How do you grip an oily patch of protein that has charges around its rim? That is the problem posed by this site on a bacterial DUF4329 domain-containing protein. Phenylalanines and aliphatic side chains from a helix, a strand and nearby loops form the patch, while glutamates and arginine sit at its borders. The binder is a 72-residue helical minibinder. Every structure and binding outcome here is computed, and none has been measured.

The target sequence: MQDGGEADVGRQIAVLAMFGLMACASAGGAQAPKQRGSDAARSNSAAVRAAEAVVVAPEVLEGWRFLYQFITEVEFVLCLEGEQREDGVLYIDGFRLARMEEASISSVRYQPCQGPRYVGTAHNHPPVEGAGNLCYRSVPDRQSFEMDPRAIVDVVLCGEDKHLWVLKDGRTGGRGLDPE

The starting binder: MSKSRLRRFRKFVIEFAREQLSDDISEEMLEYVLKIIEKMKKYLKDRGVYSDEDEEKLNKIFRIYRRQRRKQ

Structure prediction before any mutation:
Amino acid sequence: MQDGGEADVGRQIAVLAMFGLMACASAGGAQAPKQRGSDAARSNSAAVRAAEAVVVAPEVLEGWRFLYQFITEVEFVLCLEGEQREDGVLYIDGFRLARMEEASISSVRYQPCQGPRYVGTAHNHPPVEGAGNLCYRSVPDRQSFEMDPRAIVDVVLCGEDKHLWVLKDGRTGGRGLDPE
Amino acid sequence: MSKSRLRRFRKFVIEFAREQLSDDISEEMLEYVLKIIEKMKKYLKDRGVYSDEDEEKLNKIFRIYRRQRRKQ
Repeated sequence: MQDGGEADVGRQIAVLAMFGLMACASAGGAQAPKQRGSDAARSNSAAVRAAEAVVVAPEVLEGWRFLYQFITEVEFVLCLEGEQREDGVLYIDGFRLARMEEASISSVRYQPCQGPRYVGTAHNHPPVEGAGNLCYRSVPDRQSFEMDPRAIVDVVLCGEDKHLWVLKDGRTGGRGLDPE
Repeated sequence: MSKSRLRRFRKFVIEFAREQLSDDISEEMLEYVLKIIEKMKKYLKDRGVYSDEDEEKLNKIFRIYRRQRRKQ
């Protein structure tokens, strides 16, 4: 289903060294994945408009579900593939696993994504006992996305059939999200 | 899940191994990658959709990886 492959793109790698320098505590997404914060007012409007802005191929959804259920002890990253078509809709039709250099339950360092069809990344928020809603983006997640000029979309995998996506203009959407 | 859908997931075991087993993988990451591979293999084996042919494909990836590591 997915094309296997490696990607290597500079900016996103704001790569913390593997055990990270002594300051690796600032690994991307790590500190914030357990937070429940969101931009509720902005996301409500964007979610309505964005319902038609991103289309994820069924086989991609199947792959996301499979990986989410089996990679539960660390964060992982997918380099998403697709295209924005003339109707303005982003079609995500593939992905590759990013080469992970270091990963934990709350952080991941990976080689940057490459390729002409790259449209953004997806990463998971692994289930944590007692945790509530996992469909949110941390400050590091948001900053990483904003700093990647090649990314069109940012995706958080937050359940077997749940994901949140965000576009650079702030529109959001997803699958299996709780209504507000 | 049907066996035909489960057979499609065999690719993820192979692709995961191929993508992560690089000559510069850290020992900590290698240990984790092997753990994930075993979990996915067990899932598919328990459901009768992981064959000796699939195991041989995975073994070839490990042989390539070991060869590349030795050249380091």

At the start, the binder's first helix lays F9, F12 and F16 across a surface that includes target F66, I71, F95 and L97. Binder R5 and R8 form salt bridges with target E62, and binder Q20 hydrogen-bonds to the target backbone at A98 and M100. From the second helix, I36, M40 and Y43 cover target F66, F70 and I71.

Each round makes replacements in the template, meaning the best design so far. Residues belong to the binder unless marked as the target's.

Q: What does E19->Y + K35->R + K39->N + Y43->N do to the starting design?

A: Predicted binding is weaker, so the template stays. Originally, E19 rests on target L97, K35 pairs with target E73, K39 grazes the same loop, and Y43 lies against target F66 and F70. The variant cannot be placed reliably on the target, so its contacts are unknown. Losing the aromatic ring at 43 may hurt, but no single replacement can be blamed.

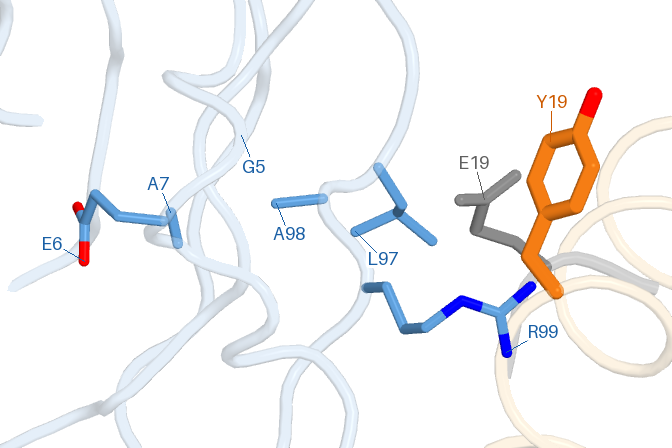
E19->Y near target L97, A98 and R99, with the old side chain in gray, the new one in orange and target residues in blue. The close-ups each come from a single predicted structure, whose polar contacts are dashed; some don't hold up in repeat predictions, and the text doesn't count them.

Q: What about K39->H alone?

A: This also weakens predicted binding and is dropped. On the second helix, K39 only brushes target F70, T72 and E73, whereas histidine settles against target F70. Histidine is mostly neutral, so giving up a positive charge beside target E73 may cost more than the packing returns.

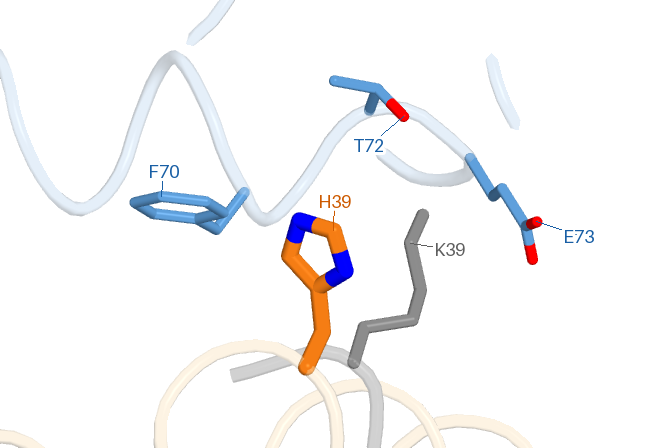
K39->H beside target F70, T72 and E73.

Q: How does R18->K + Y32->L fare?

A: Predicted binding is stronger, and both replacements enter the template. Position 18 has no lasting contact with the target either way. On the second helix, Y32 touches target I71 and V74, while the smaller leucine keeps only the valine. Elsewhere, R5 gains packing against target E62, E19 meets target R99, and K39 hydrogen-bonds to target T72. Removing the bulky ring may let the binder seat better, although the replacements are not tested separately.

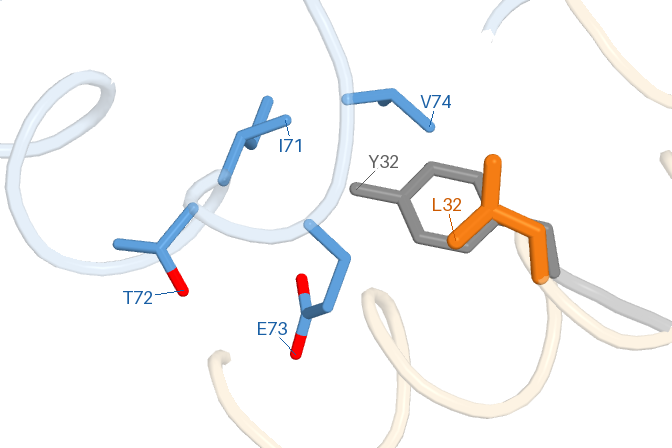
Y32->L beside the target loop from I71 to V74.

Q: Does swapping one isomer for another, L32->I, matter?

A: Yes: predicted binding strengthens, and I32 is kept. Both side chains lean on target V74, and Q20 now also packs against target M100. Isoleucine branches closer to the backbone, a shape that may fit this loop better at the same size and oiliness.

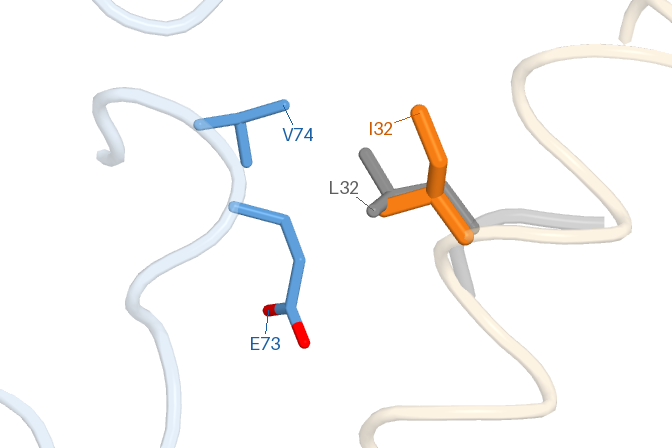
L32->I next to target E73 and V74.

Q: What happens with R8->L, on the first helix?

A: The result is weaker predicted binding, so R8 stays. In this template the arginine only skims target E59. Leucine packs against that glutamate and M40 reaches target I71, but F12 loses touch with target L67. The cost could come from that lost packing or from removing a positive charge near an acidic surface.

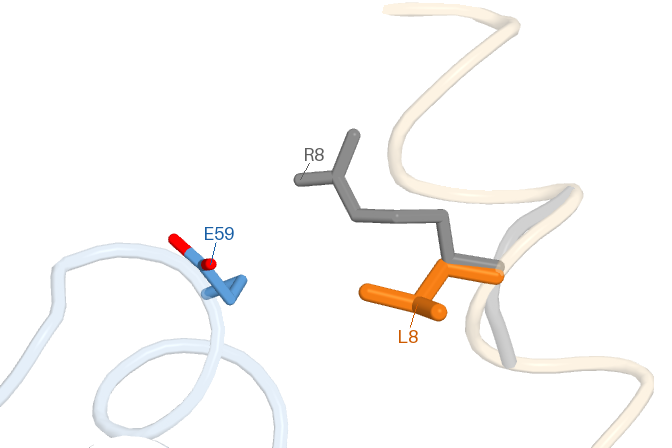
R8->L beside target E59.

Q: And a polar residue in the same place, R8->N?

A: Predicted binding is essentially unchanged, and the template keeps R8. Asparagine gives up the faint contact with target E59 and finds no steady substitute. Since it also removes the charge, charge loss alone is a poor explanation for the leucine result.

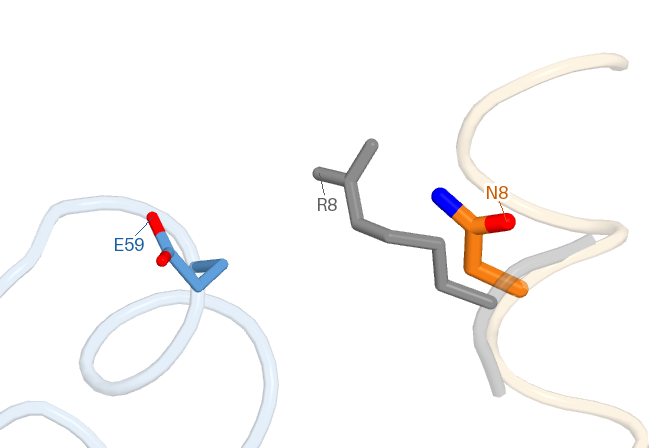
R8->N with target E59.

Q: What comes of F12->I + S22->P + K35->R + Y43->A?

A: Predicted binding is much weaker, and the set is discarded. F12 spans target G63, F66, L67 and F95, whereas isoleucine reaches only target L67. Alanine at 43 keeps target F70 but loses target F66, and K39 lets go of target F70. In the binder's loop, proline trades the serine's hydrogen bond to target R99 for packing. R35 does gain a salt bridge with target E73. Thinner coverage of the target's aromatic rings is a plausible cause, though the effects cannot be separated.

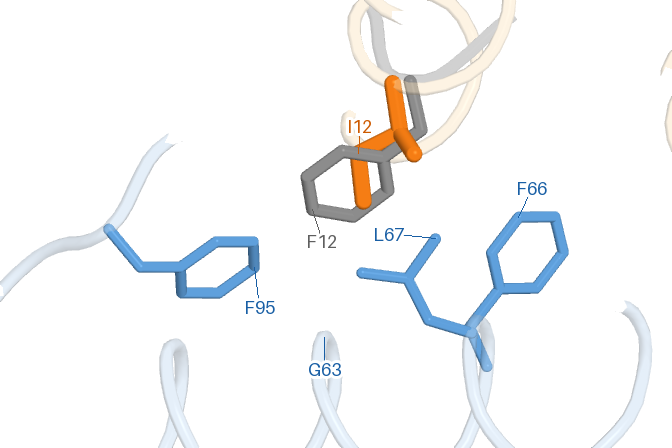
F12->I among target G63, F66, L67 and F95.

Q: What is the effect of A17->I, on the first helix?

A: It makes predicted binding far weaker, so A17 remains. Neither residue has a steady contact with the target, yet the interface rearranges. F12 loses target F66 and M40 loses target F66 and F70, while M1 and F9 pick up contacts with those rings. A likely reading is that the larger side chain crowds the binder's own helices and disturbs the face they present.

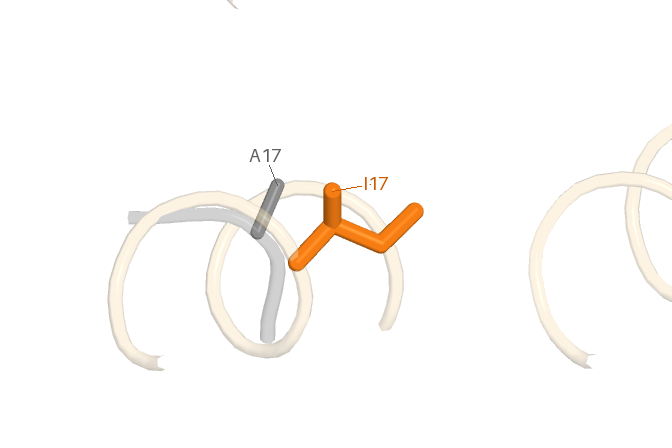
A17->I, with no target residue close enough to be drawn.

Q: How does the design respond to M29->L?

A: With stronger predicted binding, so L29 joins the template. From the second helix, methionine stretches across target M100, E102 and A103. Leucine touches only target M100, while nearby I32 gains packing against target E73. A compact, less flexible side chain may seat this helix better despite its shorter reach.

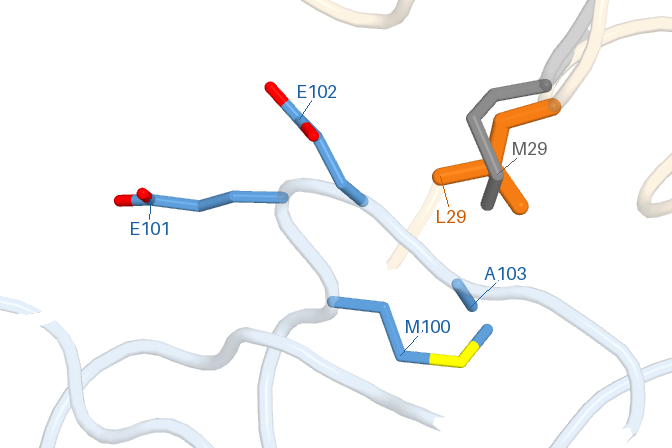
M29->L alongside target M100, E101, E102 and A103.

Q: What about E19->V + S22->A + K39->R + R70->A?

A: Predicted binding stays about level, and none of these is adopted. V19 and A22 both still touch target R99, but the serine's hydrogen bond is gone. R39 preserves the lysine's hydrogen bond to the backbone of target F70 and its salt bridge with target E73, while losing the packing on that phenylalanine and the bond to target T72. Binder position 70, on the third helix, makes no steady contact. E15 newly engages target L97 and M40 reaches target I71, so gains and losses may cancel.

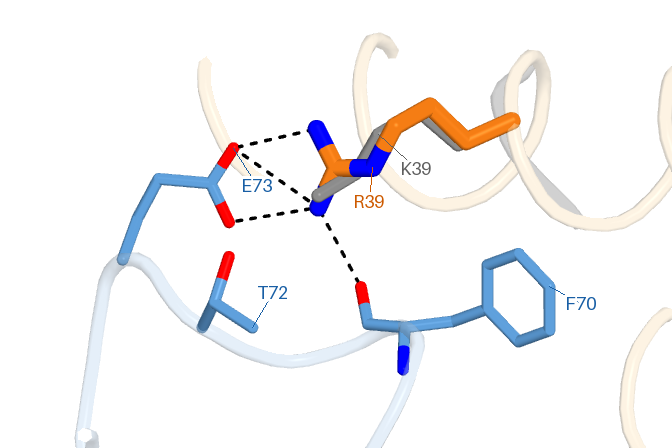
K39->R near target F70, T72 and E73.

Q: Where does F12->L + F16->Y + E19->V + S22->G lead?

A: To much weaker predicted binding, leaving the template as it is. Beforehand, F12 sits among target G63, F66, L67 and F95, F16 covers target I71, L97 and M100, and E19 and S22 meet target R99. Afterward the binder shifts position, and none of the new side chains holds a steady contact. Tyrosine's hydroxyl may be awkward in an oily spot, and glycine may loosen the loop, but neither idea is isolated here.

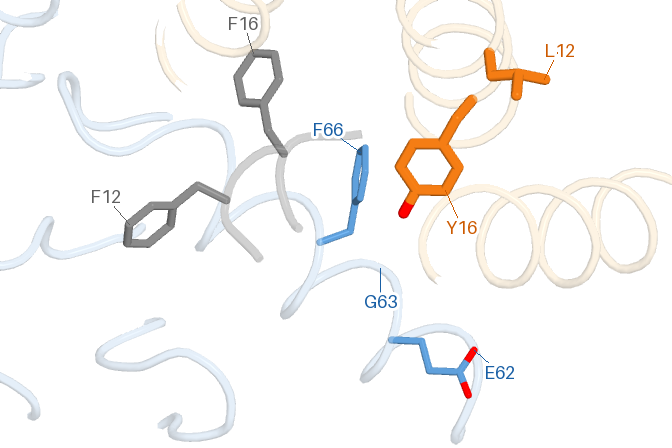
F12->L + F16->Y, with the old binder laid onto the new pose, near target E62, G63 and F66.

Q: What does F9->Y + F16->M + Q20->E + Y43->W change?

A: Predicted binding is much the same, so the template stands. Y9 retains target E62 and F66, and W43 retains target F66 and F70. M16 keeps target I71 and L97 but loses target M100, while E20 bonds to the target backbone at M100 and no longer at A98. S26 gains hydrogen bonds to target E101, but D24 comes close to that like charge, and K39 loses its hydrogen bonds. Other large side chains seem able to cover the patch, at least in this combination.

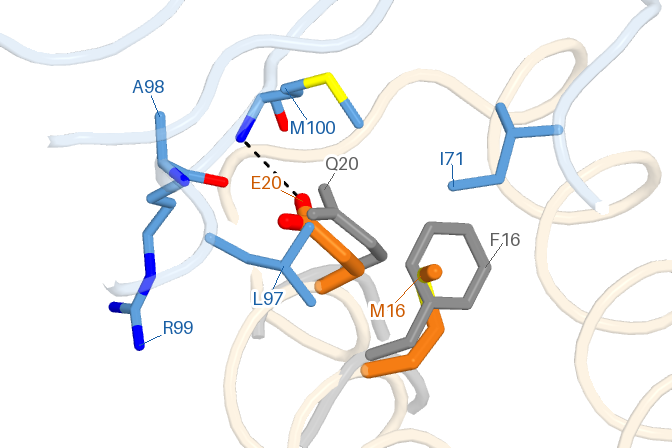
Q20->E + F16->M with target I71 and the target stretch from L97 to M100.

Q: What does E19->V do by itself?

A: Alone, it gives weaker predicted binding and is set aside. Valine keeps the glutamate's packing against target R99 and adds target L97. E15 and M40 also gain contacts, but F12 loses target L67. That loss, or the removal of a negative charge near the target's arginine, may outweigh the added packing in this template.

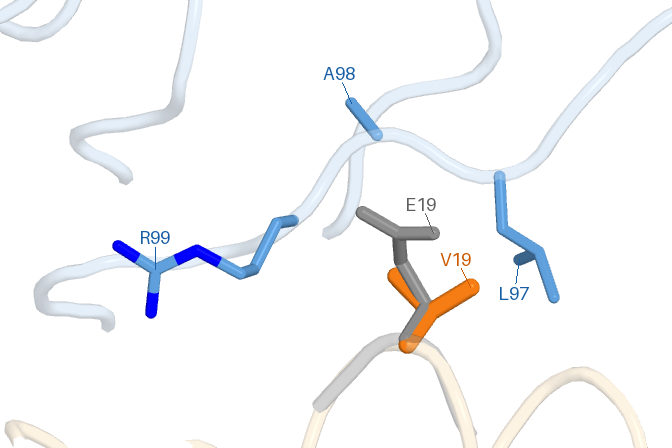
E19->V beside target L97, A98 and R99.

Q: How does F12->L + E19->V + D23->P + K39->R turn out?

A: Predicted binding is stronger, and the whole set is carried forward. L12 holds target G63, F66 and F95, giving up only target L67. V19 touches target L97 as well as R99, and R39 keeps the backbone hydrogen bond to target F70 and the salt bridge with target E73. Elsewhere, V13 gains target F66 and M40 gains target I71. Position 23 has no steady contact before or after, though proline may stiffen the loop. No single replacement earns the credit, and since V19 hurts alone and L12 appears in an earlier losing set, context evidently matters.

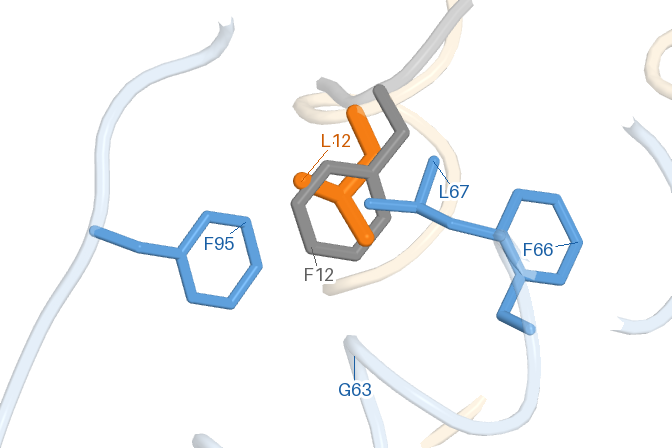
F12->L among target G63, F66, L67 and F95.

Q: What follows from F16->Y + R39->Q?

A: Predicted binding weakens, and neither is kept. Tyrosine touches target I71 and L97 just as phenylalanine does. Glutamine rests on target F70 but lacks the arginine's backbone hydrogen bond and its salt bridge with target E73. K35 takes over that pairing, while I32 loses contact with the same glutamate. The lost polar contacts at 39, the added hydroxyl at 16, or both could be responsible.

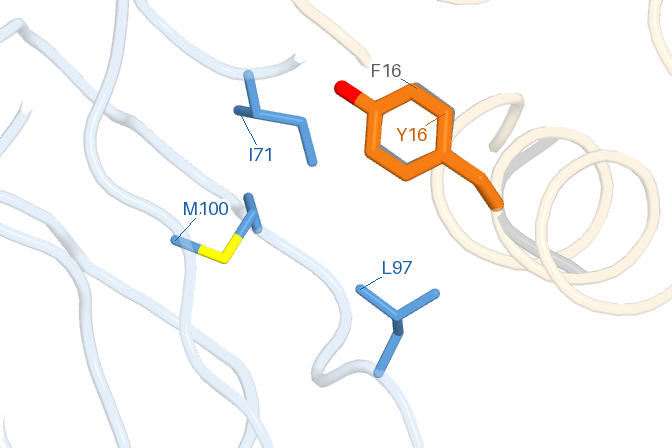
F16->Y near target I71, L97 and M100.

Q: How does R8->L behave in the current template?

A: This time predicted binding hardly moves, and R8 is retained. Here the arginine forms a salt bridge with target E62, which leucine exchanges for packing against target E59 and E62. F9 loses target E62, while V19 gains a backbone hydrogen bond to target R99. The salt bridge from position 8 appears dispensable.

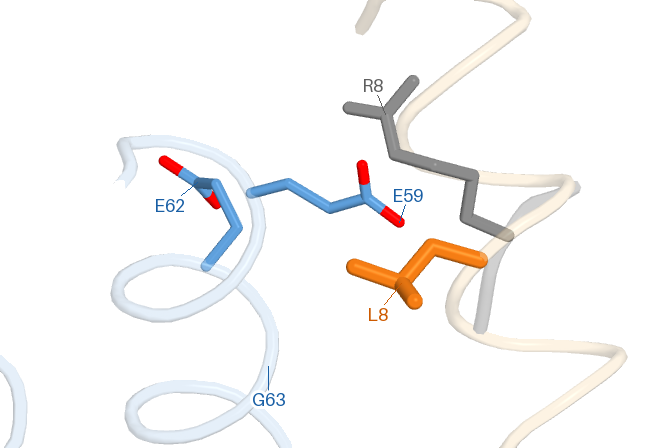
R8->L beside target E59, E62 and G63.

Q: What happens with R5->E + L12->V + V19->E + R39->K?

A: Predicted binding comes out weaker, so the template is unchanged. E5 turns a salt bridge with target E62 into a close approach of negative charges. V12 keeps target F66 and gains target L67, but loses target G63 and F95. Meanwhile, E19 trades target L97 for a salt bridge with target R99, and K39 preserves the arginine's polar contacts. Repulsion at 5 and shorter reach at 12 are the natural suspects, though neither is tested alone.

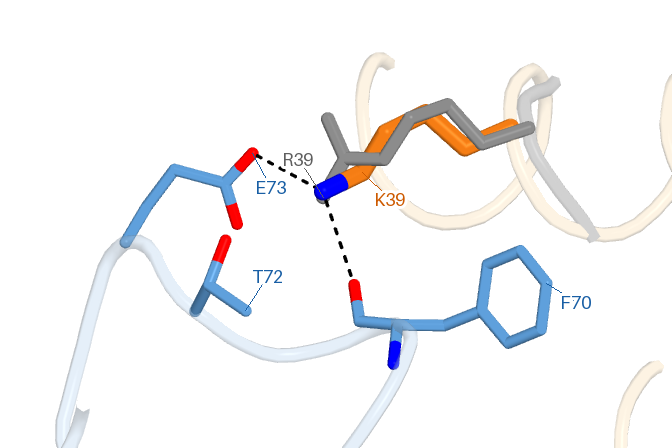
R39->K next to target F70, T72 and E73.

Q: And R8->L + E31->K?

A: There is no appreciable change in predicted binding, and the pair is not adopted. Leucine again swaps the salt bridge with target E62 for packing against target E59 and E62. Position 31, on the second helix, has no lasting contact with either charge, which fits the neutral result.

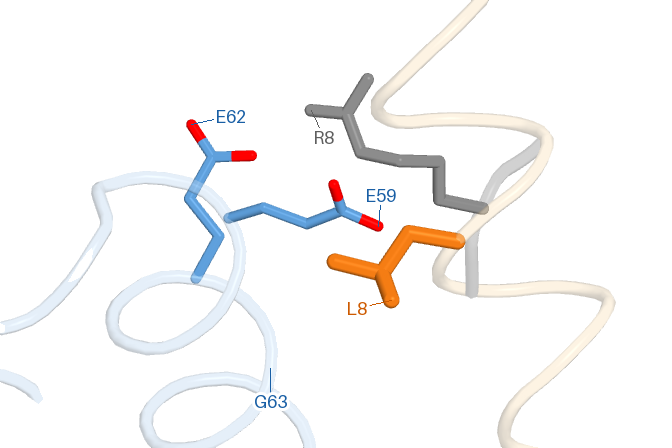
R8->L with target E59, E62 and G63.

The best design overall is the template that emerges from F12->L + E19->V + D23->P + K39->R, which also carries K18, L29 and I32 from earlier rounds. Its predicted binding is far stronger than the starting design's, and its interface is modelled with confidence.

Its sequence: MSKSRLRRFRKLVIEFAKVQLSPDISEELLEIVLKIIERMKKYLKDRGVYSDEDEEKLNKIFRIYRRQRRKQ

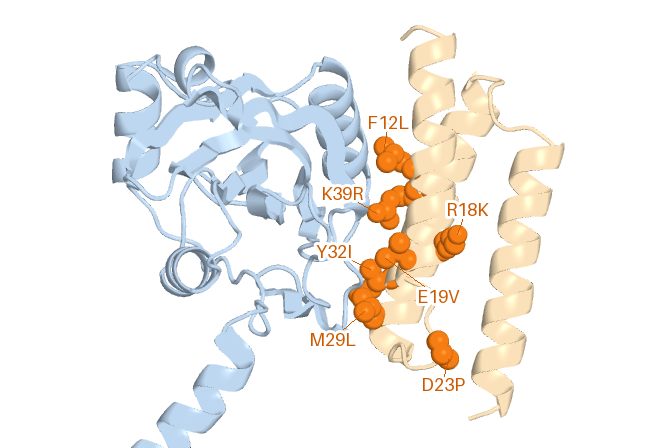
The whole final complex, with the target in pale blue, the binder in pale orange and side chains that differ from the start as orange spheres.

So what does this target want? The predictions favor broad hydrophobic coverage of target F66, F70, I71, F95 and L97, supplied by binder F9, L12, V13, F16, I36, M40 and Y43. Large aromatics suit 9 and 43, and phenylalanine suits 16. Position 12 does best with phenylalanine or, in suitable company, leucine, both of which can reach target F95. Toward the edge, compact aliphatic residues are favored: leucine at 29 against target M100, and isoleucine at 32 against target V74. Valine at 19 appears in an improved design only alongside other replacements.

Around that core, the predictions favor matching polar groups. R5 pairs with target E62, E15 and Q20 hydrogen-bond to the target backbone, and arginine or lysine at 39 engages both the backbone of target F70 and the charge of target E73. Position 8 is more forgiving.

The clearest things to avoid are a bulky residue like isoleucine at 17, even though it makes no steady target contact, and histidine at 39. With less certainty, because they appear only in groups, the predictions also disfavor glutamate at 5, valine or isoleucine at 12, tyrosine at 16, neutral amides at 39 and small side chains at 43.